User: What surface does this nanobody cover on its target, a fimbrial protein from Enterobacteriaceae?

Target sequence: MATGKSNVAMGLLAPESSVNSAWGFNLITGKTVTWLLDTQYGAPGRARGVGVRVYRAGNPVNFMAVSTVGSGSEGGWMPVIGSNTQQNGSQDGINYYSESFEARLASFGADTLTAGGYQSHVQVLLRIQ

Starting nanobody: QVQLVETGGGLVQAGGSLRLSCATSGFTVSTAFSGWYRQAPGKERELVASIIKNGVTNYADSVKGRFTISRDNAKNTISLEMNSLKPDDTAVYYCNIRQSYRTGEENWGQGTQVTVSS

Predicted structure:
């Protein structure tokens, strides 16, 4: 494993309930989903018609829809150190990196918009390639 | 053993109505994804209507306002009420039930033909 290279991949695994709700709105493509829905979507008090998208350095990222590790980018894996990752220097032989991620709440377009609460989460999966 | 049986298809004039029913056994519909799909000759199977765990429904744009999906948890049935039918609605209609996207097991019926004449 080469130090400071992108030998590590990560994926953002959506909760099963969020995936199942997204599936009901035909929002899943194979092993990934672009929208992170509320874990109790449709329950009393929860907003309808919205989900979260995540952006990495301004580019949208797909969540993993399946619970088992997928293959490559088709399965929602991305390099931990990507082409836009900023190197913040070196100290004592250790390289430091940073990258900007953004979570945006927006309408996914397939449901009526209603006000309410929103709650969700992701599991960050890591693997050495 | 999970079994799904679609009924209610048939021949109907444009503007008419049909009610499809999907009787299920060996499976609990109340917590599952339930959907109606259709496939016309030479076309891919498409989602027509779906209902999820909390009763939220979704419809293809081509059927919104004309079709209604419903679920009867006590009878373990899923229904599709189809009104204002058009020739373009002609297809084999299938019900589909699945507990989770991740389990991989899908349950499909044999299909019921709906034919809408002009």
């Amino acid at each position: 494993m080469a130090t400071g290279k992108s030998n590590v991949a990560m994926g953002l695994l959506a909760p099963e309930s969020s995936v199942n709700s997204a599936w009901g709105f035909n929002l899943i493509t194979g092993k990934t989903v672009t929208w992170l829905l509320d874990t109790q979507y449709g329950a009393p008090g929860r907003a309808r018609g919205v989900g979260v998208r995540v952006y990495r350095a301004g580019n949208p990222v797909n969540f993993m829809a399946v619970s088992t590790v997928g293959s490559g980018s088709e399965g929602g894996w991305m390099p931990v150190i990507g082409s836009n990752t900023q190197q913040n220097g070196s100290q004592d032989g250790i390289n430091y990196y940073s990258e900007s991620f953004e979570a945006r709440l927006a309408s996914f377009g397939a449901d009526t918009l209603t006000a309410g609460g929103y709650q969700s989460h992701v599991q960050v999966l890591l693997r050495i390639q | 053993q999970v079994q799904l049986v679609e009924t209610g298809g048939g021949l109907v004039q444009a503007g008419g109505s049909l009610r499809l029913s999907c009787a299920t056994s060996g499976f609990t519909v109340s917590t599952a994804f339930s959907g109606w799909y259709r496939q016309a000759p030479g076309k891919e199977r498409e989602l027509v209507a779906s209902i999820i765990k909390n009763g939220v429904t979704n419809y293809a744009d081509s059927v919104k306002g004309r079709f209604t999906i419903s679920r009867d948890n006590a009878k373990n049935t899923i229904s599709l009420e189809m009104n204002s039918l058009k020739p373009d609605d002609t297809a084999v209609y299938y019900c589909n039930i699945r507990q989770s996207y991740r389990t991989g097991e899908e349950n499909w019926g044999q299909g019921t033909q709906v034919t809408v004449s002009s």

Reply: It covers a helical stretch carrying target E16, N20, W23, G24 and F25, along with the target loops around Y41 and A65. All structures and binding effects here come from computation rather than measurement.

User: What happens with the binder substitutions I52S and S100R?

Reply: I52 in CDR2 rests against target S21, and S100 in CDR3 hydrogen-bonds to target E16. The design ranks about level with the start, which is kept. Serine 52 finds no steady partner, arginine 100 lies against E16, and neighboring contacts rearrange, so gains and losses may cancel.

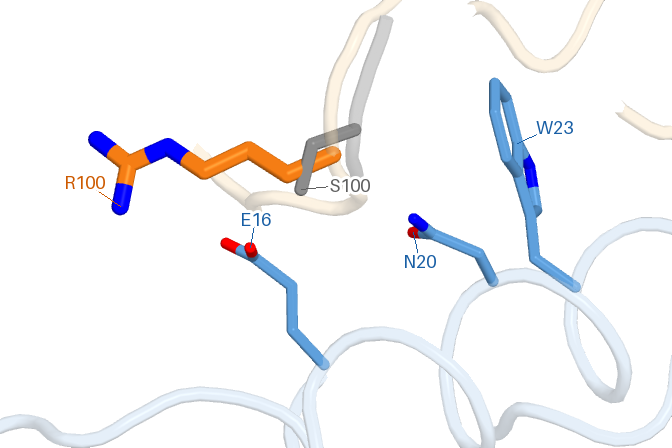
S100R beside target E16, N20 and W23, with the old side chain gray, the new one orange and target residues blue. Dashes in these pictures mark polar contacts in a single prediction; the text goes by what most predictions agree on, which may be fewer bonds.

User: And F33Q with I52V?

Reply: F33 in CDR1 sits against target W23 and G24, while I52 meets target S21. This pair ranks lower. Glutamine touches target N20 and W23, valine touches G24, and CDR2 loses contact with target G42 and R48. Losing the aromatic ring may matter, but neither substitution is isolated.

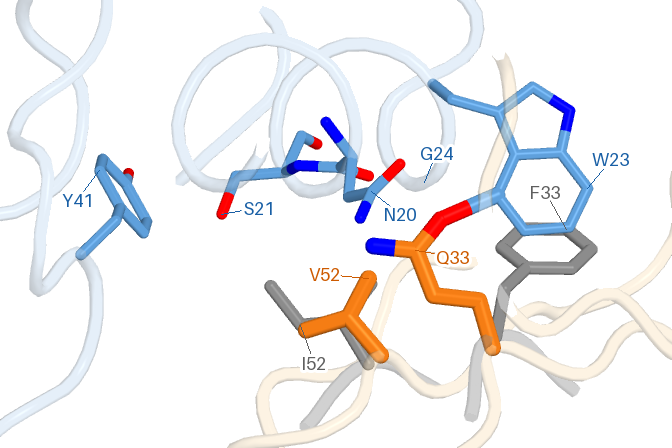
F33Q and I52V among target N20, S21, W23, G24 and Y41.

User: What does R102M do?

Reply: R102 in CDR3 contacts target L13, E16, A65 and V66 and hydrogen-bonds to the backbone of A14 and A65. The prediction hardly moves. Methionine keeps only the V66 contact, suggesting that arginine's charge and hydrogen bonds are dispensable here.

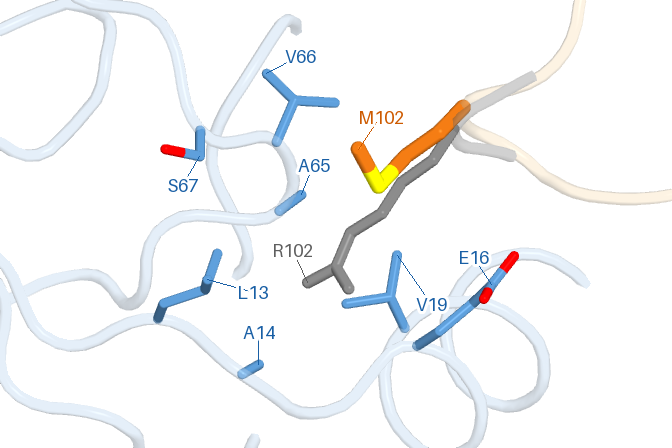
R102M with target L13, A14, E16, A65 and V66.

User: How about F33Y?

Reply: This adds a hydroxyl to the ring lying on target W23 and G24. The design ranks about the same. Tyrosine still meets W23, so a similarly sized ring seems to serve as well.

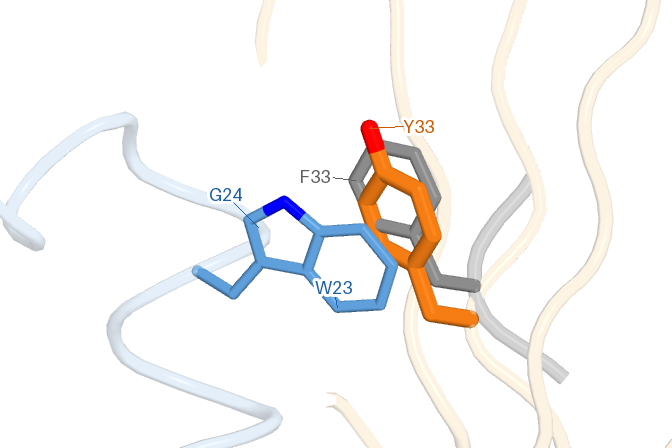
F33Y beside target W23 and G24.

User: And R102F?

Reply: It replaces the arginine bonded to the backbone of target A14 and A65. The design comes out behind in the prediction. Phenylalanine contacts target E16, V19, A65 and V66. Since methionine gives up the same hydrogen bonds without penalty, the rigid ring may simply fit less well than a flexible chain.

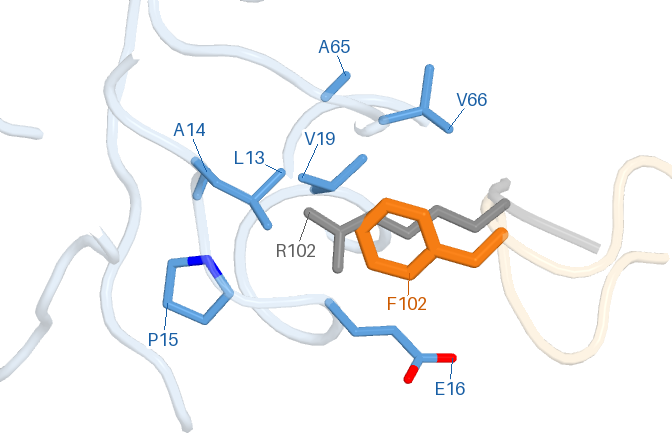
R102F among target A14, E16, V19, A65 and V66.

User: What about V56N?

Reply: V56 in CDR2 nestles against target F25, Y41 and R48. The variant is less likely to bind, by the model. Its placement is too uncertain to describe contacts, though a polar amide plausibly suits this largely aromatic patch less than valine does.

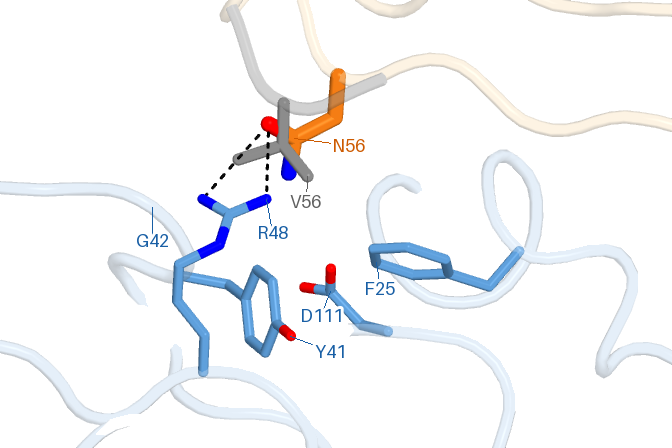
V56N with target F25, Y41, G42, R48 and D111.

User: What do S100R and Y101Q do together?

Reply: S100 bonds to target E16. Y101 in CDR3 lies against target V19, W23, I28, A65 and V66, with hydrogen bonds to N20 and G30. The pair ranks higher and replaces the start as the best design so far.

The binder shifts. Arginine 100 now contacts target L13, E16 and V66 and bonds to the backbone of A14 and A65, while glutamine only grazes E16. S100R brings no gain alongside I52S, so removing tyrosine may allow this arrangement, but the credit belongs to the pair.

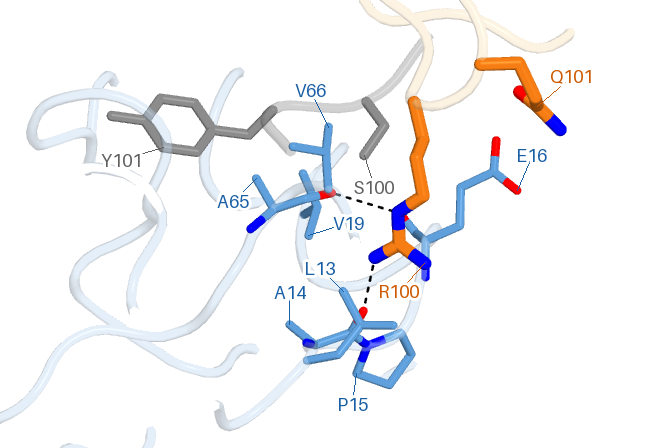
S100R and Y101Q near target L13, A14, E16, A65 and V66, with the old binder laid onto the new pose.

User: From there, what does N54G do?

Reply: N54 in CDR2 hydrogen-bonds to the backbone of target Y41. The design is predicted to bind more weakly. Glycine makes no lasting contact, and the backbone of binder K53 loses its bond to target N20. The loop probably benefits from a side chain anchoring it here.

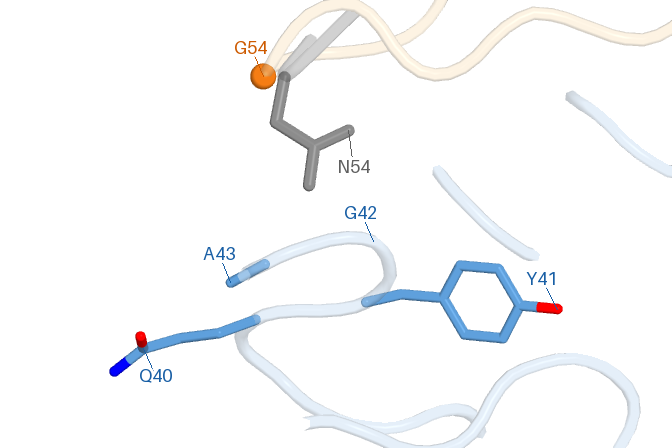
N54G beside target Q40, Y41, G42 and A43.

User: And R98Y with Q99E?

Reply: In CDR3, R98 leans on target W23, which Q99 only brushes. The combination ranks lower. Tyrosine keeps the W23 contact, glutamate has no stable partner, and binder I52 leaves target N20. A more negative loop near target E16 could be unfavorable, although either substitution might be responsible.

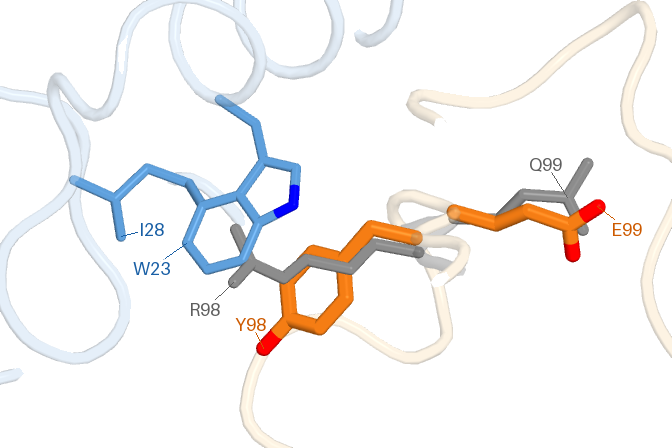
R98Y and Q99E near target W23 and I28.

User: What happens with N54Y?

Reply: This replaces the asparagine bonded to the backbone of target Y41. The design comes out ahead in the prediction, and Y54 is carried forward. Tyrosine spreads over target Q40, G42 and A43. A flat ring can lie closely against such a small-residue stretch, which may outweigh the hydrogen bonds lost here and elsewhere.

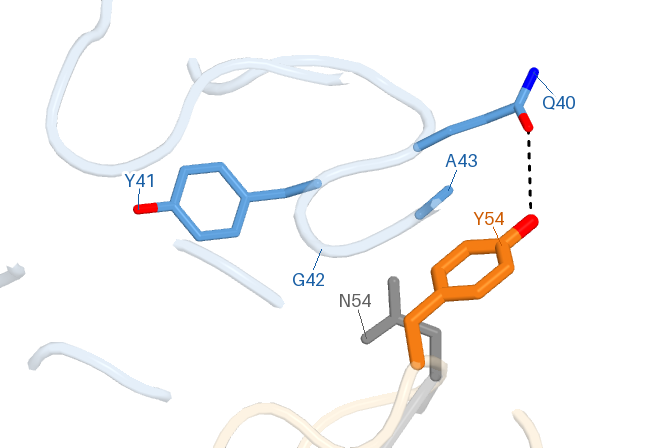
N54Y beside target Q40, Y41, G42 and A43.

User: How about F33W?

Reply: F33 now touches target N20, W23 and G24. Predicted binding weakens. Tryptophan contacts W23 and bonds to its backbone, but packing is lost between binder L47 and target N26, and between binder S50 and target G24. Given that tyrosine is tolerated earlier, the larger ring may be crowding its neighbors.

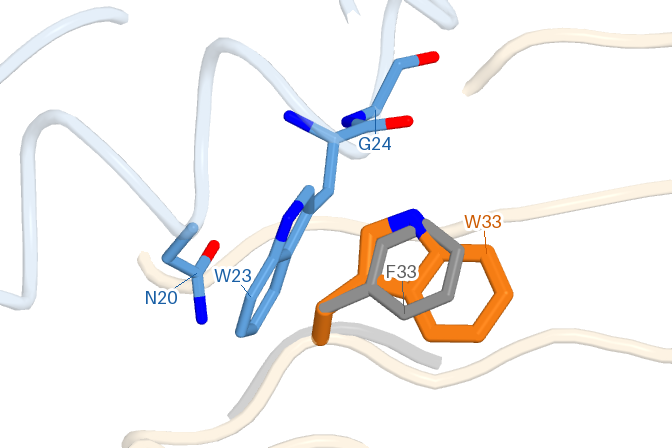
F33W with target N20, W23 and G24.

User: And S50G?

Reply: S50 in CDR2 sits against target G24 and hydrogen-bonds to its backbone. This design ranks lower. Glycine keeps neither interaction, and framework residue L47 parts from target N26. The small hydroxyl probably helps seat this face of the binder.

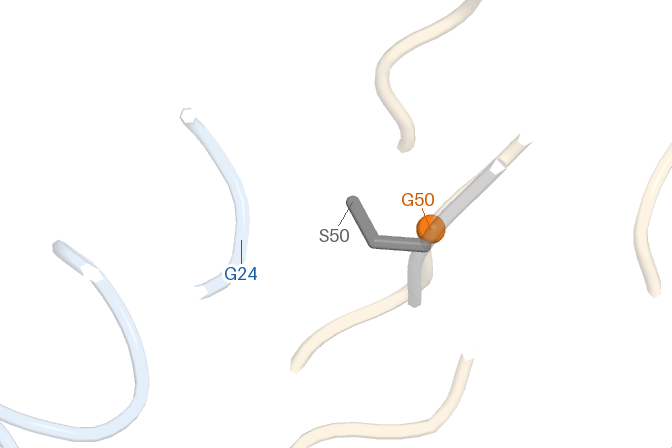
S50G beside target G24.

User: What about S50V with R98P?

Reply: S50 bonds to target G24, and R98 rests on target W23. The design falls far behind in the prediction. Both new residues touch the same partners, but the hydrogen bond disappears, as do binder L47's contact with target N26 and binder V56's with target F25. Valine lacks a hydroxyl and proline may distort CDR3, and their effects cannot be separated.

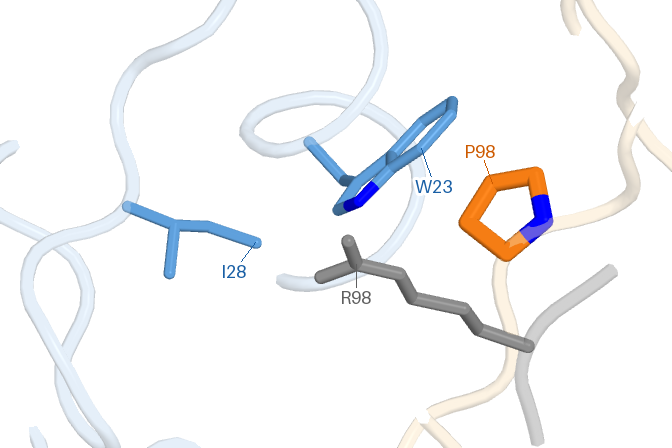
R98P near target W23 and I28.

User: What does R100N do?

Reply: R100 lies against target L13, E16 and V66. The variant is predicted to bind more tightly and becomes the best design so far. Asparagine itself holds no steady contact, but binder Q101 now settles against target E16 and bonds to the backbone of A14 and A65. The shorter side chain apparently frees that site for its neighbor, whose amide suits exposed backbone groups.

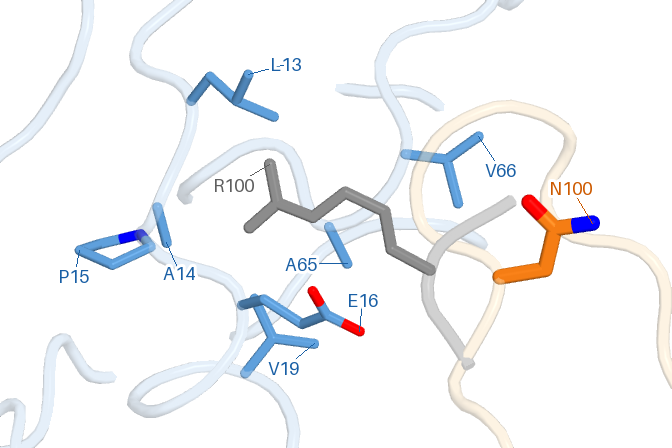
R100N among target L13, A14, E16, A65 and V66.

User: And Q99R?

Reply: Q99 now only skims target E16. The ranking is essentially unchanged, so glutamine stays. Arginine reaches target W23, but that added contact brings no evident benefit.

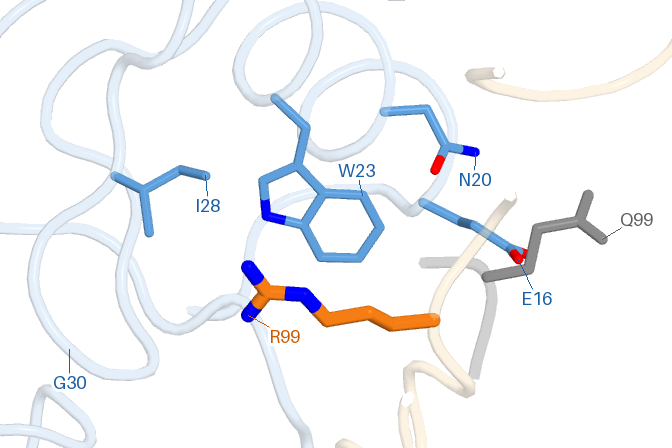
Q99R with target E16, N20, W23, I28 and G30.

User: What happens with S50L and Q101H?

Reply: S50 bonds to target G24, while Q101 bonds to the backbone of target A14, A65 and S67. By the model, this design is far less likely to bind. The binder shifts, with leucine on target F25 and histidine against V19, W23 and I28, and binder F33 loses target W23. Giving up both backbone anchors plausibly explains the drop, though each substitution's share is unknown.

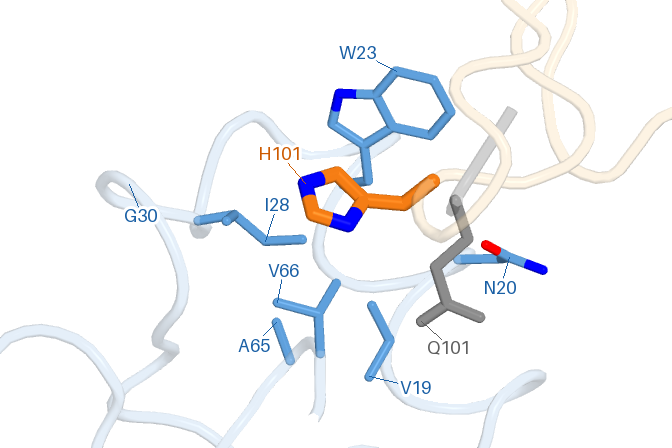
Q101H near target V19, N20, W23 and I28, with the old binder laid onto the new pose.

User: Which design is best overall?

Reply: The one carrying N54Y, S100N and Y101Q relative to the start. It ranks far higher than the starting nanobody, and its interface is predicted with confidence.

Final sequence: QVQLVETGGGLVQAGGSLRLSCATSGFTVSTAFSGWYRQAPGKERELVASIIKYGVTNYADSVKGRFTISRDNAKNTISLEMNSLKPDDTAVYYCNIRQNQRTGEENWGQGTQVTVSS

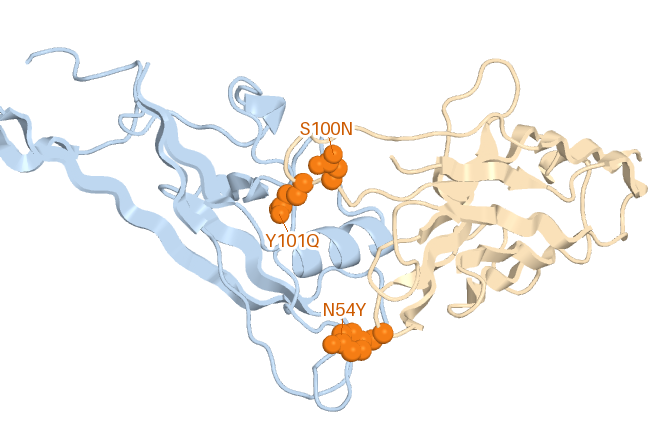
The whole final complex, with the target pale blue, the binder pale orange and side chains that differ from the start as orange spheres.

User: What does this target want from a binder?

Reply: The predictions favor close packing combined with hydrogen bonds to the target's backbone. At the center, binder F33 and R98 cover target W23, and the small polar S50 bonds to target G24. Binder V56 and N58 meet target F25, while binder L47 and I52 touch target N26 and S21, respectively. On one flank, an aromatic residue at binder position 54 covers the loop around target G42. On the other, binder Q101 bonds to target A14, A65 and S67, apparently helped by a short neighbor at position 100.

The predictions disfavor glycine at binder position 50 or 54, asparagine at 56, tryptophan at 33 and phenylalanine at 102. Larger hydrophobic residues at 50 and replacements for R98 also look risky, though that evidence comes only from paired substitutions.